Side-chain swaps in a minibinder against IMP4

The target is the eukaryotic U3 small nucleolar ribonucleoprotein protein IMP4.

Target sequence: MIVSHFPHGPTAFFTLNNVVLRHDIKDHGTVSEAFPHLIFHNFTSKLGKRTADVLKYLFPVPKADSKRVMTFANENDFISFRHHVYVKTSHKDVQLAEVGPRFEMKLYQIKAGTVELGDADTEWVLRPYQNTAKKRTQL

Starting binder sequence: GPRVRSVARYESDSYIRVLIDYEDDDGLIIEYDVVLDARTGEALFAVIQLRRSEFGSDAAVMRAVKKAAKLSREFTRRARRLWRRVRRARQ

Structure prediction before any mutation:
Amino acid sequence: MIVSHFPHGPTAFFTLNNVVLRHDIKDHGTVSEAFPHLIFHNFTSKLGKRTADVLKYLFPVPKADSKRVMTFANENDFISFRHHVYVKTSHKDVQLAEVGPRFEMKLYQIKAGTVELGDADTEWVLRPYQNTAKKRTQL
Amino acid sequence: GPRVRSVARYESDSYIRVLIDYEDDDGLIIEYDVVLDARTGEALFAVIQLRRSEFGSDAAVMRAVKKAAKLSREFTRRARRLWRRVRRARQ
């Protein structure tokens, strides 16, 4: 998956794993077109905050009454994506339903320009040998 | 800290149901209820139910929703582990 911000970048590159589509989606139509609230969990390093910003700016600011929630959760440099809708069913009860898709992302490169700039400077790249003695997280 | 309880069982030869109850120190109860294809582990039906004595404001609802959404990866992984365990026990 490539995320590129036009006209001037940046561009982030991710591998995708464990993609699951939800087949039995009931109509959640009352909130399906509203922009989602975004949750970024455990993006605390400089690279992590940069990555969260790259993903965040794909989405317009949601209205307060939007019932859609998208979650990007970092655990050991694997970013899980989940998408839910919710309904308050009483003063005591709220129900969340997953609408999908679900997948995991692994960042492997950030370029300073768009995907169309063949010579754009690499801002960051994943290097396999950086953690040979002790596994370290980057995000 | 939070208290977590879970149960998983065959509902039929084709389906495994997993229920995970999570209770935090503030009295929020989060229940993950999922029906999985017994062969593949694919979720066929899943819901997260949030319960409190009262959700007093839209902000309180949103805080609970955000907490449940952050936990959804952990619930999915626990359900997958329980699904594997229940399948092995049938052998």

All structures and binding outcomes here are computed predictions, and none comes from an experiment.

The first candidate is Lys70Ile. On the binder's helix, Lys70 lies against the target's Ile39 and His41. The swap is predicted to stabilize binding, and this design becomes the incumbent, the best so far and the base for further swaps. Ile70 touches the same residues, so the likely gain is that a nonpolar side chain suits the surface around target Ile39 better than a charged one.

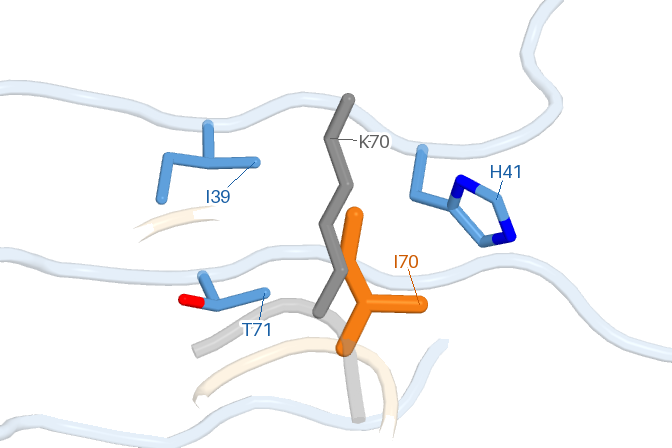
Lys70Ile is shown with the old side chain gray, the new one orange, and target Ile39, His41 and Thr71 blue. Here and below, any dashes link polar atoms that lie close in one sampled model; the discussion ignores those that don't recur across predictions.

Leu44Glu alters the binder's fourth strand, where Leu44 rests on target Lys26 and shares a backbone hydrogen bond with it. The candidate is predicted to bind much like the incumbent, which stays. Glu44 only grazes target Ile25, suggesting that the lost contacts contribute little.

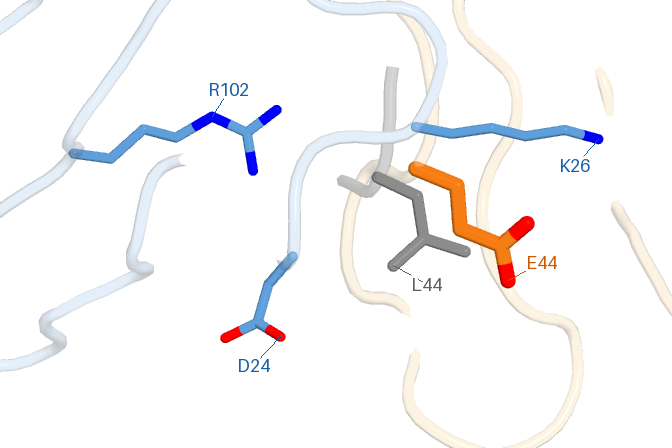
Leu44Glu is shown with target Asp24, Lys26 and Arg102.

Val61Asn/Arg73Ala changes two helix residues. Val61 sits against the target's Tyr86, Lys88 and Val94, while Arg73 forms a salt bridge with target Glu75 and a hydrogen bond with target Ser80. Incorporating the pair is expected to reduce affinity sharply, and it is dropped. No reliable bound structure emerges. Putting a polar amide in a hydrophobic contact and removing a charge pair could each be costly.

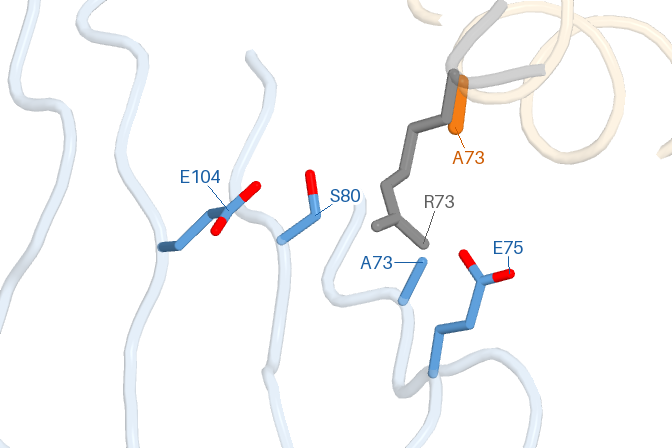
Arg73Ala is laid onto the earlier design's pose, with target Ala73, Glu75, Ser80 and Glu104.

Ile70Arg replaces the isoleucine lying on target Ile39 and His41. The model suggests that this leaves affinity lower than before, so isoleucine stays. Arg70 touches target His41 but not Ile39, and binder Phe55 loses a backbone hydrogen bond to target Lys88. With both lysine and arginine trailing isoleucine, this site appears to prefer a hydrophobic group to a long, positive one.

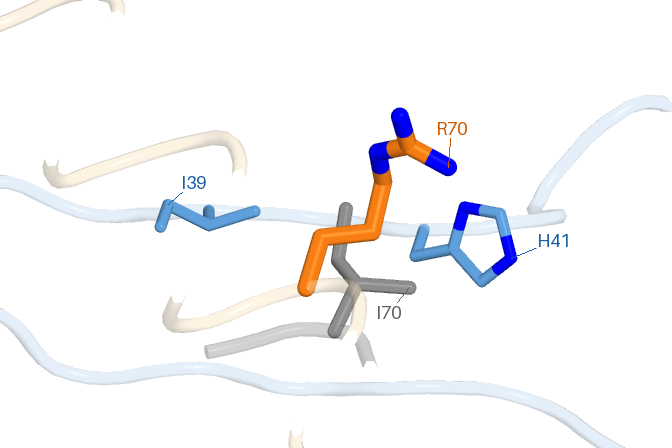
Ile70Arg is shown with target Ile39 and His41.

Gln49Ser/Arg52Asp/Val65Phe spans the fourth strand, the following loop and the helix. Gln49 touches target Gln95, Arg52 pairs its backbone with target Lys92, and Val65 nestles against target Tyr86 and Leu96. The predicted verdict is strongly destabilizing for binding, and the incumbent stays. The binder cannot be placed with confidence. Phenylalanine may be too bulky for the valine's space, but no swap can be blamed individually.

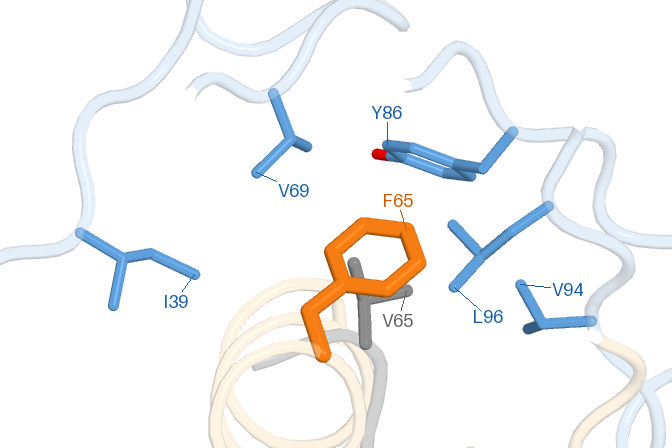
Val65Phe is shown with target Ile39, Val69, Tyr86, Val94 and Leu96.

Arg52Glu reverses the charge of the loop residue whose backbone bonds to target Lys92. Modelled binding is about as tight as the incumbent's, and the swap is not kept. Glu52 makes the same hydrogen bond, probably because a main-chain contact asks little of the side chain.

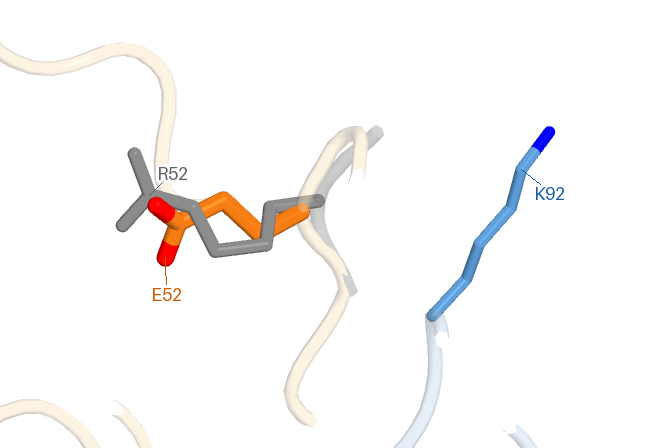
Arg52Glu is shown with target Lys92.

Leu50Val shortens a fourth-strand residue that touches target Val94 and Leu96 and pairs with the backbone of the former. Incorporating it is not expected to alter affinity appreciably, so leucine remains. Val50 keeps both interactions with target Val94 but loses target Leu96, which binder Ala68 now touches. A smaller hydrophobic side chain seems sufficient.

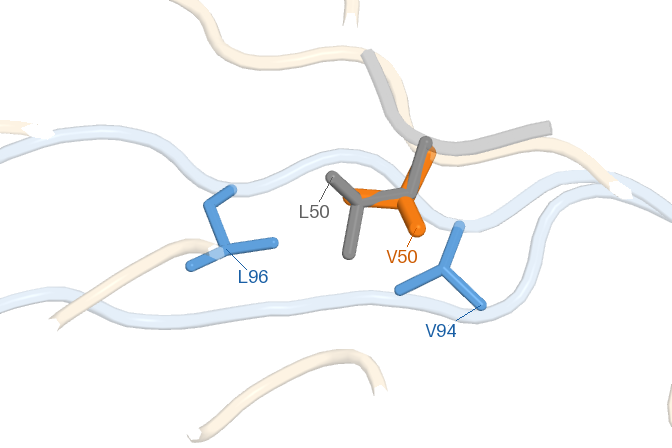
Leu50Val is shown with target Val94 and Leu96.

Phe45Ser/Thr76Asp replaces a strand residue resting on target Asp27 and a helix residue with no consistent target contact. The model suggests that affinity ends up higher, and this candidate becomes the incumbent. Ser45 merely brushes target Lys26, whereas Asp76 forms salt bridges with target Arg82 and Arg102. Binder Arg73 also gains a bridge to target Glu104. The new charge pairs are a plausible cause, although neither swap is tested alone.

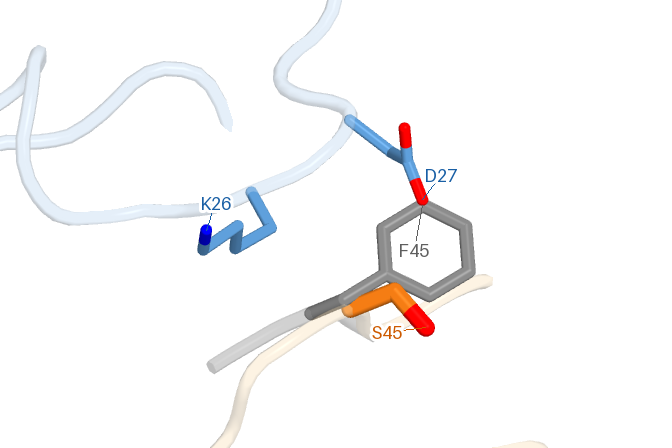
Phe45Ser is shown with target Lys26 and Asp27.

Ile48Ala trims a fourth-strand residue that meets target Leu96 through both its side chain and a backbone hydrogen bond. The predicted verdict is neutral for binding, and the incumbent stands. Ala48 keeps only the hydrogen bond, and binder Leu50 and Val65 also lose touch with target Leu96, while binder Val47 reaches target Ala97. Backbone pairing may matter more here than side-chain bulk.

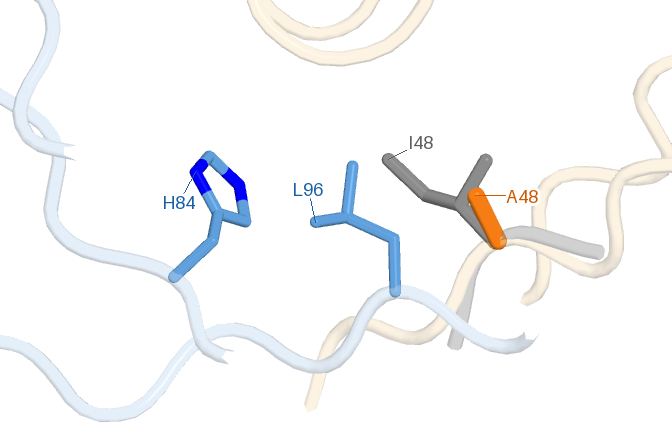
Ile48Ala is shown with target His84 and Leu96.

Glu54Val changes a loop residue in only glancing contact with target His91. This candidate is predicted to bind about as well as the incumbent and is set aside. Val54 is just as peripheral, which probably explains why removing the charge matters so little.

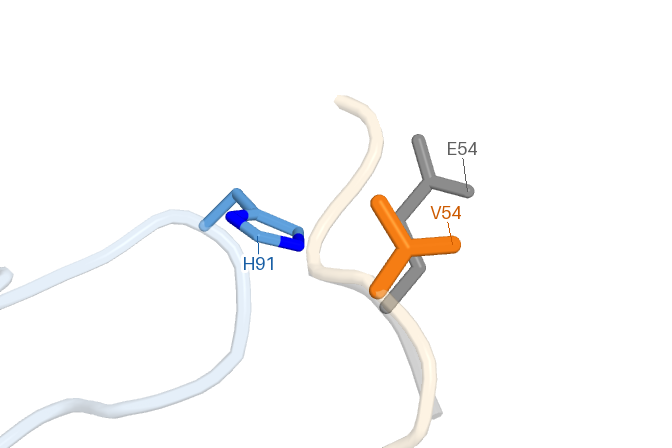
Glu54Val is shown with target His91.

Phe55Arg changes the neighboring loop residue. Phe55 lies across the target's Lys92, Asp93 and Val94 and makes backbone hydrogen bonds with its Lys88 and His91. Incorporating arginine is expected to reduce affinity greatly, so phenylalanine stays. Arg55 finds no lasting contact, binder Val61 loses target Tyr86 and Val94, and binder Arg73 loses its bridge to target Glu104. The ring appears to anchor the loop and help seat the nearby helix.

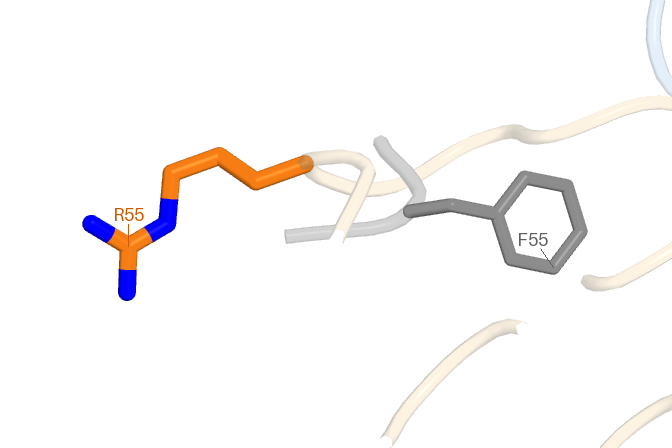
Phe55Arg is shown with the old binder laid onto the new pose and no target residue close enough to draw.

Val47His/Ile48Thr/Phe55Arg combines that loop swap with changes to strand residues touching target Gln95 and Leu96, respectively. The model puts affinity below the incumbent's, and the candidate is dropped. His47 shifts to target Ala97, Thr48 retains target Leu96, and Arg55 leans on target His91. Binder Val61 again loses target Tyr86 and Val94. A new backbone hydrogen bond from binder Ser53 to target Lys92 and a salt bridge from binder Asp58 to target Lys88 may explain why the loss is milder than with Phe55Arg alone.

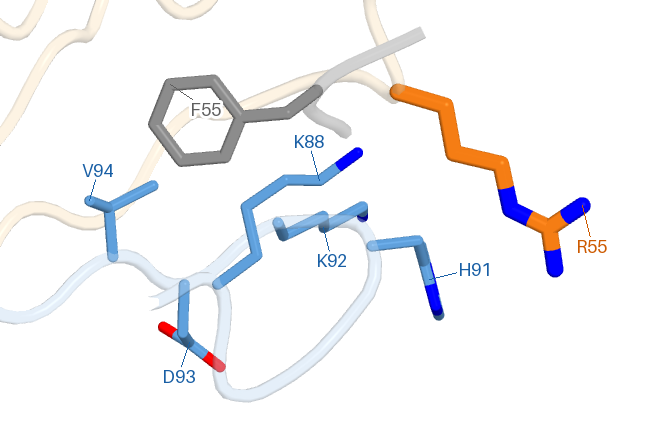
Phe55Arg is shown with target Lys88, His91, Lys92, Asp93 and Val94.

In Tyr15Arg/Ile48Ala/Lys66Arg, the original Tyr15 on the second strand has no regular target contact, Ile48 meets target Leu96, and Lys66 on the helix rests on target Ile39. The combination is predicted to stabilize binding and becomes the incumbent. Arg15 still has no regular partner, Ala48 keeps its backbone bond while packing around target Leu96 thins as before, and Arg66 stays on target Ile39. Since Ile48Ala alone is neutral, one or both arginines probably contribute, but the contacts do not show how.

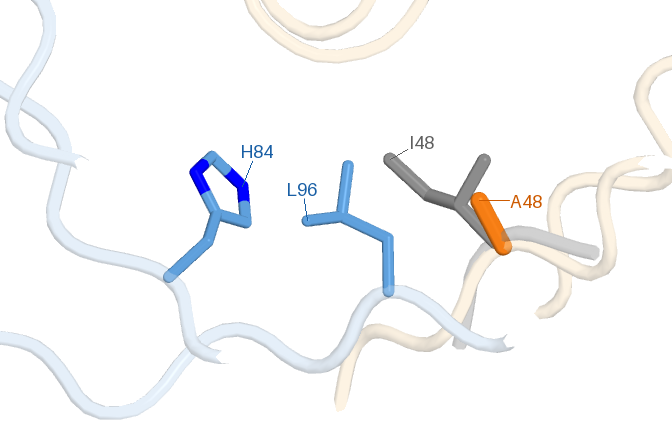
Ile48Ala is shown with target His84 and Leu96.

Arg52Glu/Val61Phe alters the loop residue bonded to target Lys92 and the helix valine against target Tyr86, Lys88 and Val94. It is predicted to bind far more loosely and is discarded. Glu52 keeps its backbone bond, but Phe61 misses target Tyr86. Binder Arg51 loses a salt bridge to target Asp93, and binder Phe55 loses its hold on target Lys88 and Asp93. Arg52Glu is neutral in an earlier background, so the likelier cause is a ring too large for position 61.

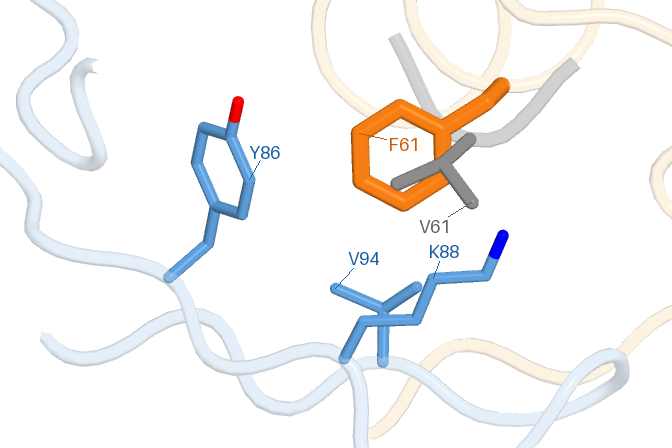
Val61Phe is shown with target Tyr86, Lys88 and Val94.

Leu50Glu/Asp76Ser replaces the leucine on target Val94 and the aspartate bridging target Arg82 and Arg102. Incorporating both is expected to cut affinity steeply, and neither is kept. The binder adopts a different pose, with Glu50 hydrogen bonding to target Phe40, His41 and Asn42, and Ser76 skimming target Ala64. Adding charge at a hydrophobic site and removing the salt bridges could both undermine the original arrangement.

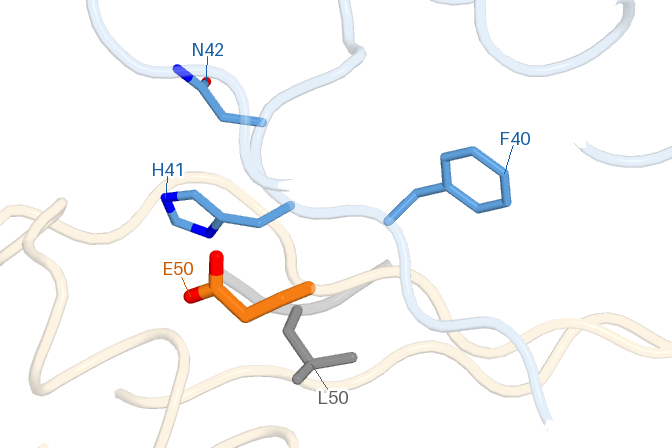
Leu50Glu is shown with the old binder laid onto the new pose, beside target Phe40, His41 and Asn42.

Leu50Arg changes only the leucine on target Val94. The model suggests that this leaves affinity much lower, so the incumbent stays. Arg50 retains the backbone bond but no longer packs against that valine. Binder Gln49, Phe55 and Val61 lose contacts with target Gln95, Lys88 and Tyr86, respectively. Given that valine is tolerated, position 50 seems to need a compact, nonpolar side chain.

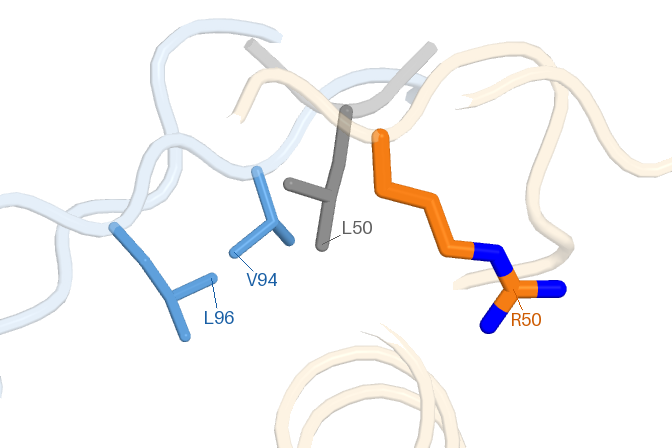
Leu50Arg is shown with target Val94 and Leu96.

Gln49Tyr puts a ring on the strand residue touching target Gln95. The predicted verdict is neutral for binding, and glutamine remains. Tyr49 has the same partner, so the larger side chain apparently finds nothing more to grip.

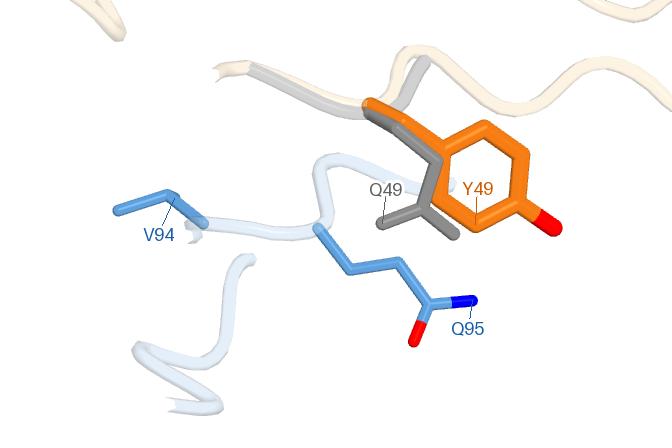
Gln49Tyr is shown with target Val94 and Gln95.

Ala48Leu enlarges a residue that meets target Leu96 only through the backbone. It is predicted to bind much like the incumbent and is not carried forward. Binder Leu48, Leu50 and Val65 all now touch target Leu96, and binder Arg66 hydrogen bonds to the backbone of target Leu38. As with Ile48Ala, the extent of packing here seems to have little effect.

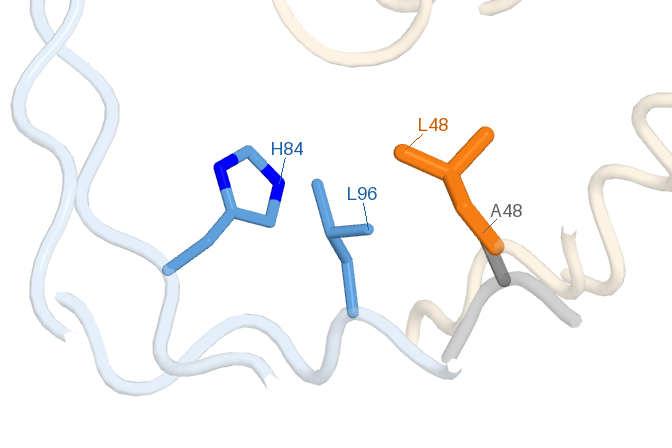
Ala48Leu is shown with target His84 and Leu96.

The best design overall is Tyr15Arg/Phe45Ser/Ile48Ala/Lys66Arg/Lys70Ile/Thr76Asp. It is predicted to bind far better than the start, and its interface is modelled with confidence.

Final binder sequence: GPRVRSVARYESDSRIRVLIDYEDDDGLIIEYDVVLDARTGEALSAVAQLRRSEFGSDAAVMRAVRKAAILSREFDRRARRLWRRVRRARQ

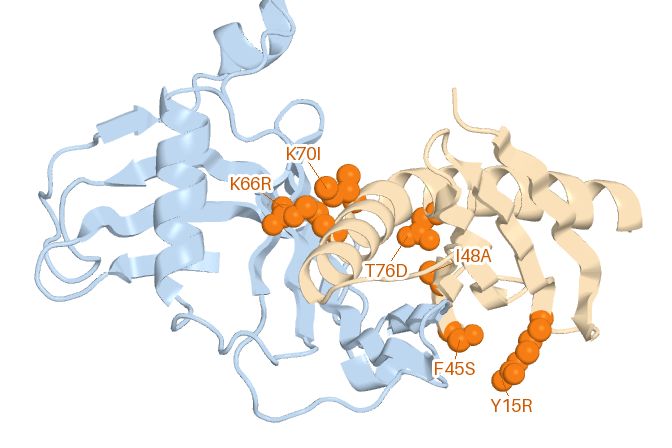
The whole final complex is shown with the target pale blue, the binder pale orange, and side chains that differ from the start as orange spheres.

Against IMP4, the predictions favor a binder whose fourth strand and following loop pair with the target's backbone, joining binder positions 46, 48, 50 and 52 to target Glu98, Leu96, Val94 and Lys92. Binder positions 44, 48, 49, 52 and 54 tolerate the single swaps tried. The demanding positions surround target Val94, where the binder does best with leucine or valine at 50, phenylalanine at 55 and a small hydrophobic residue such as valine at 61.

Along the binder's helix, the predictions favor isoleucine at 70 against target Ile39 and His41. With less certainty, because these positions change only in combinations, they support valine at 65 against target Tyr86, arginine at 73 facing target Glu75 and Glu104, and aspartate at 76 facing target Arg82 and Arg102. They argue against putting charge at binder positions 50, 55 or 70, and more tentatively against bulky rings at 61 or 65, a polar residue at 61, or removing the helix's salt bridges.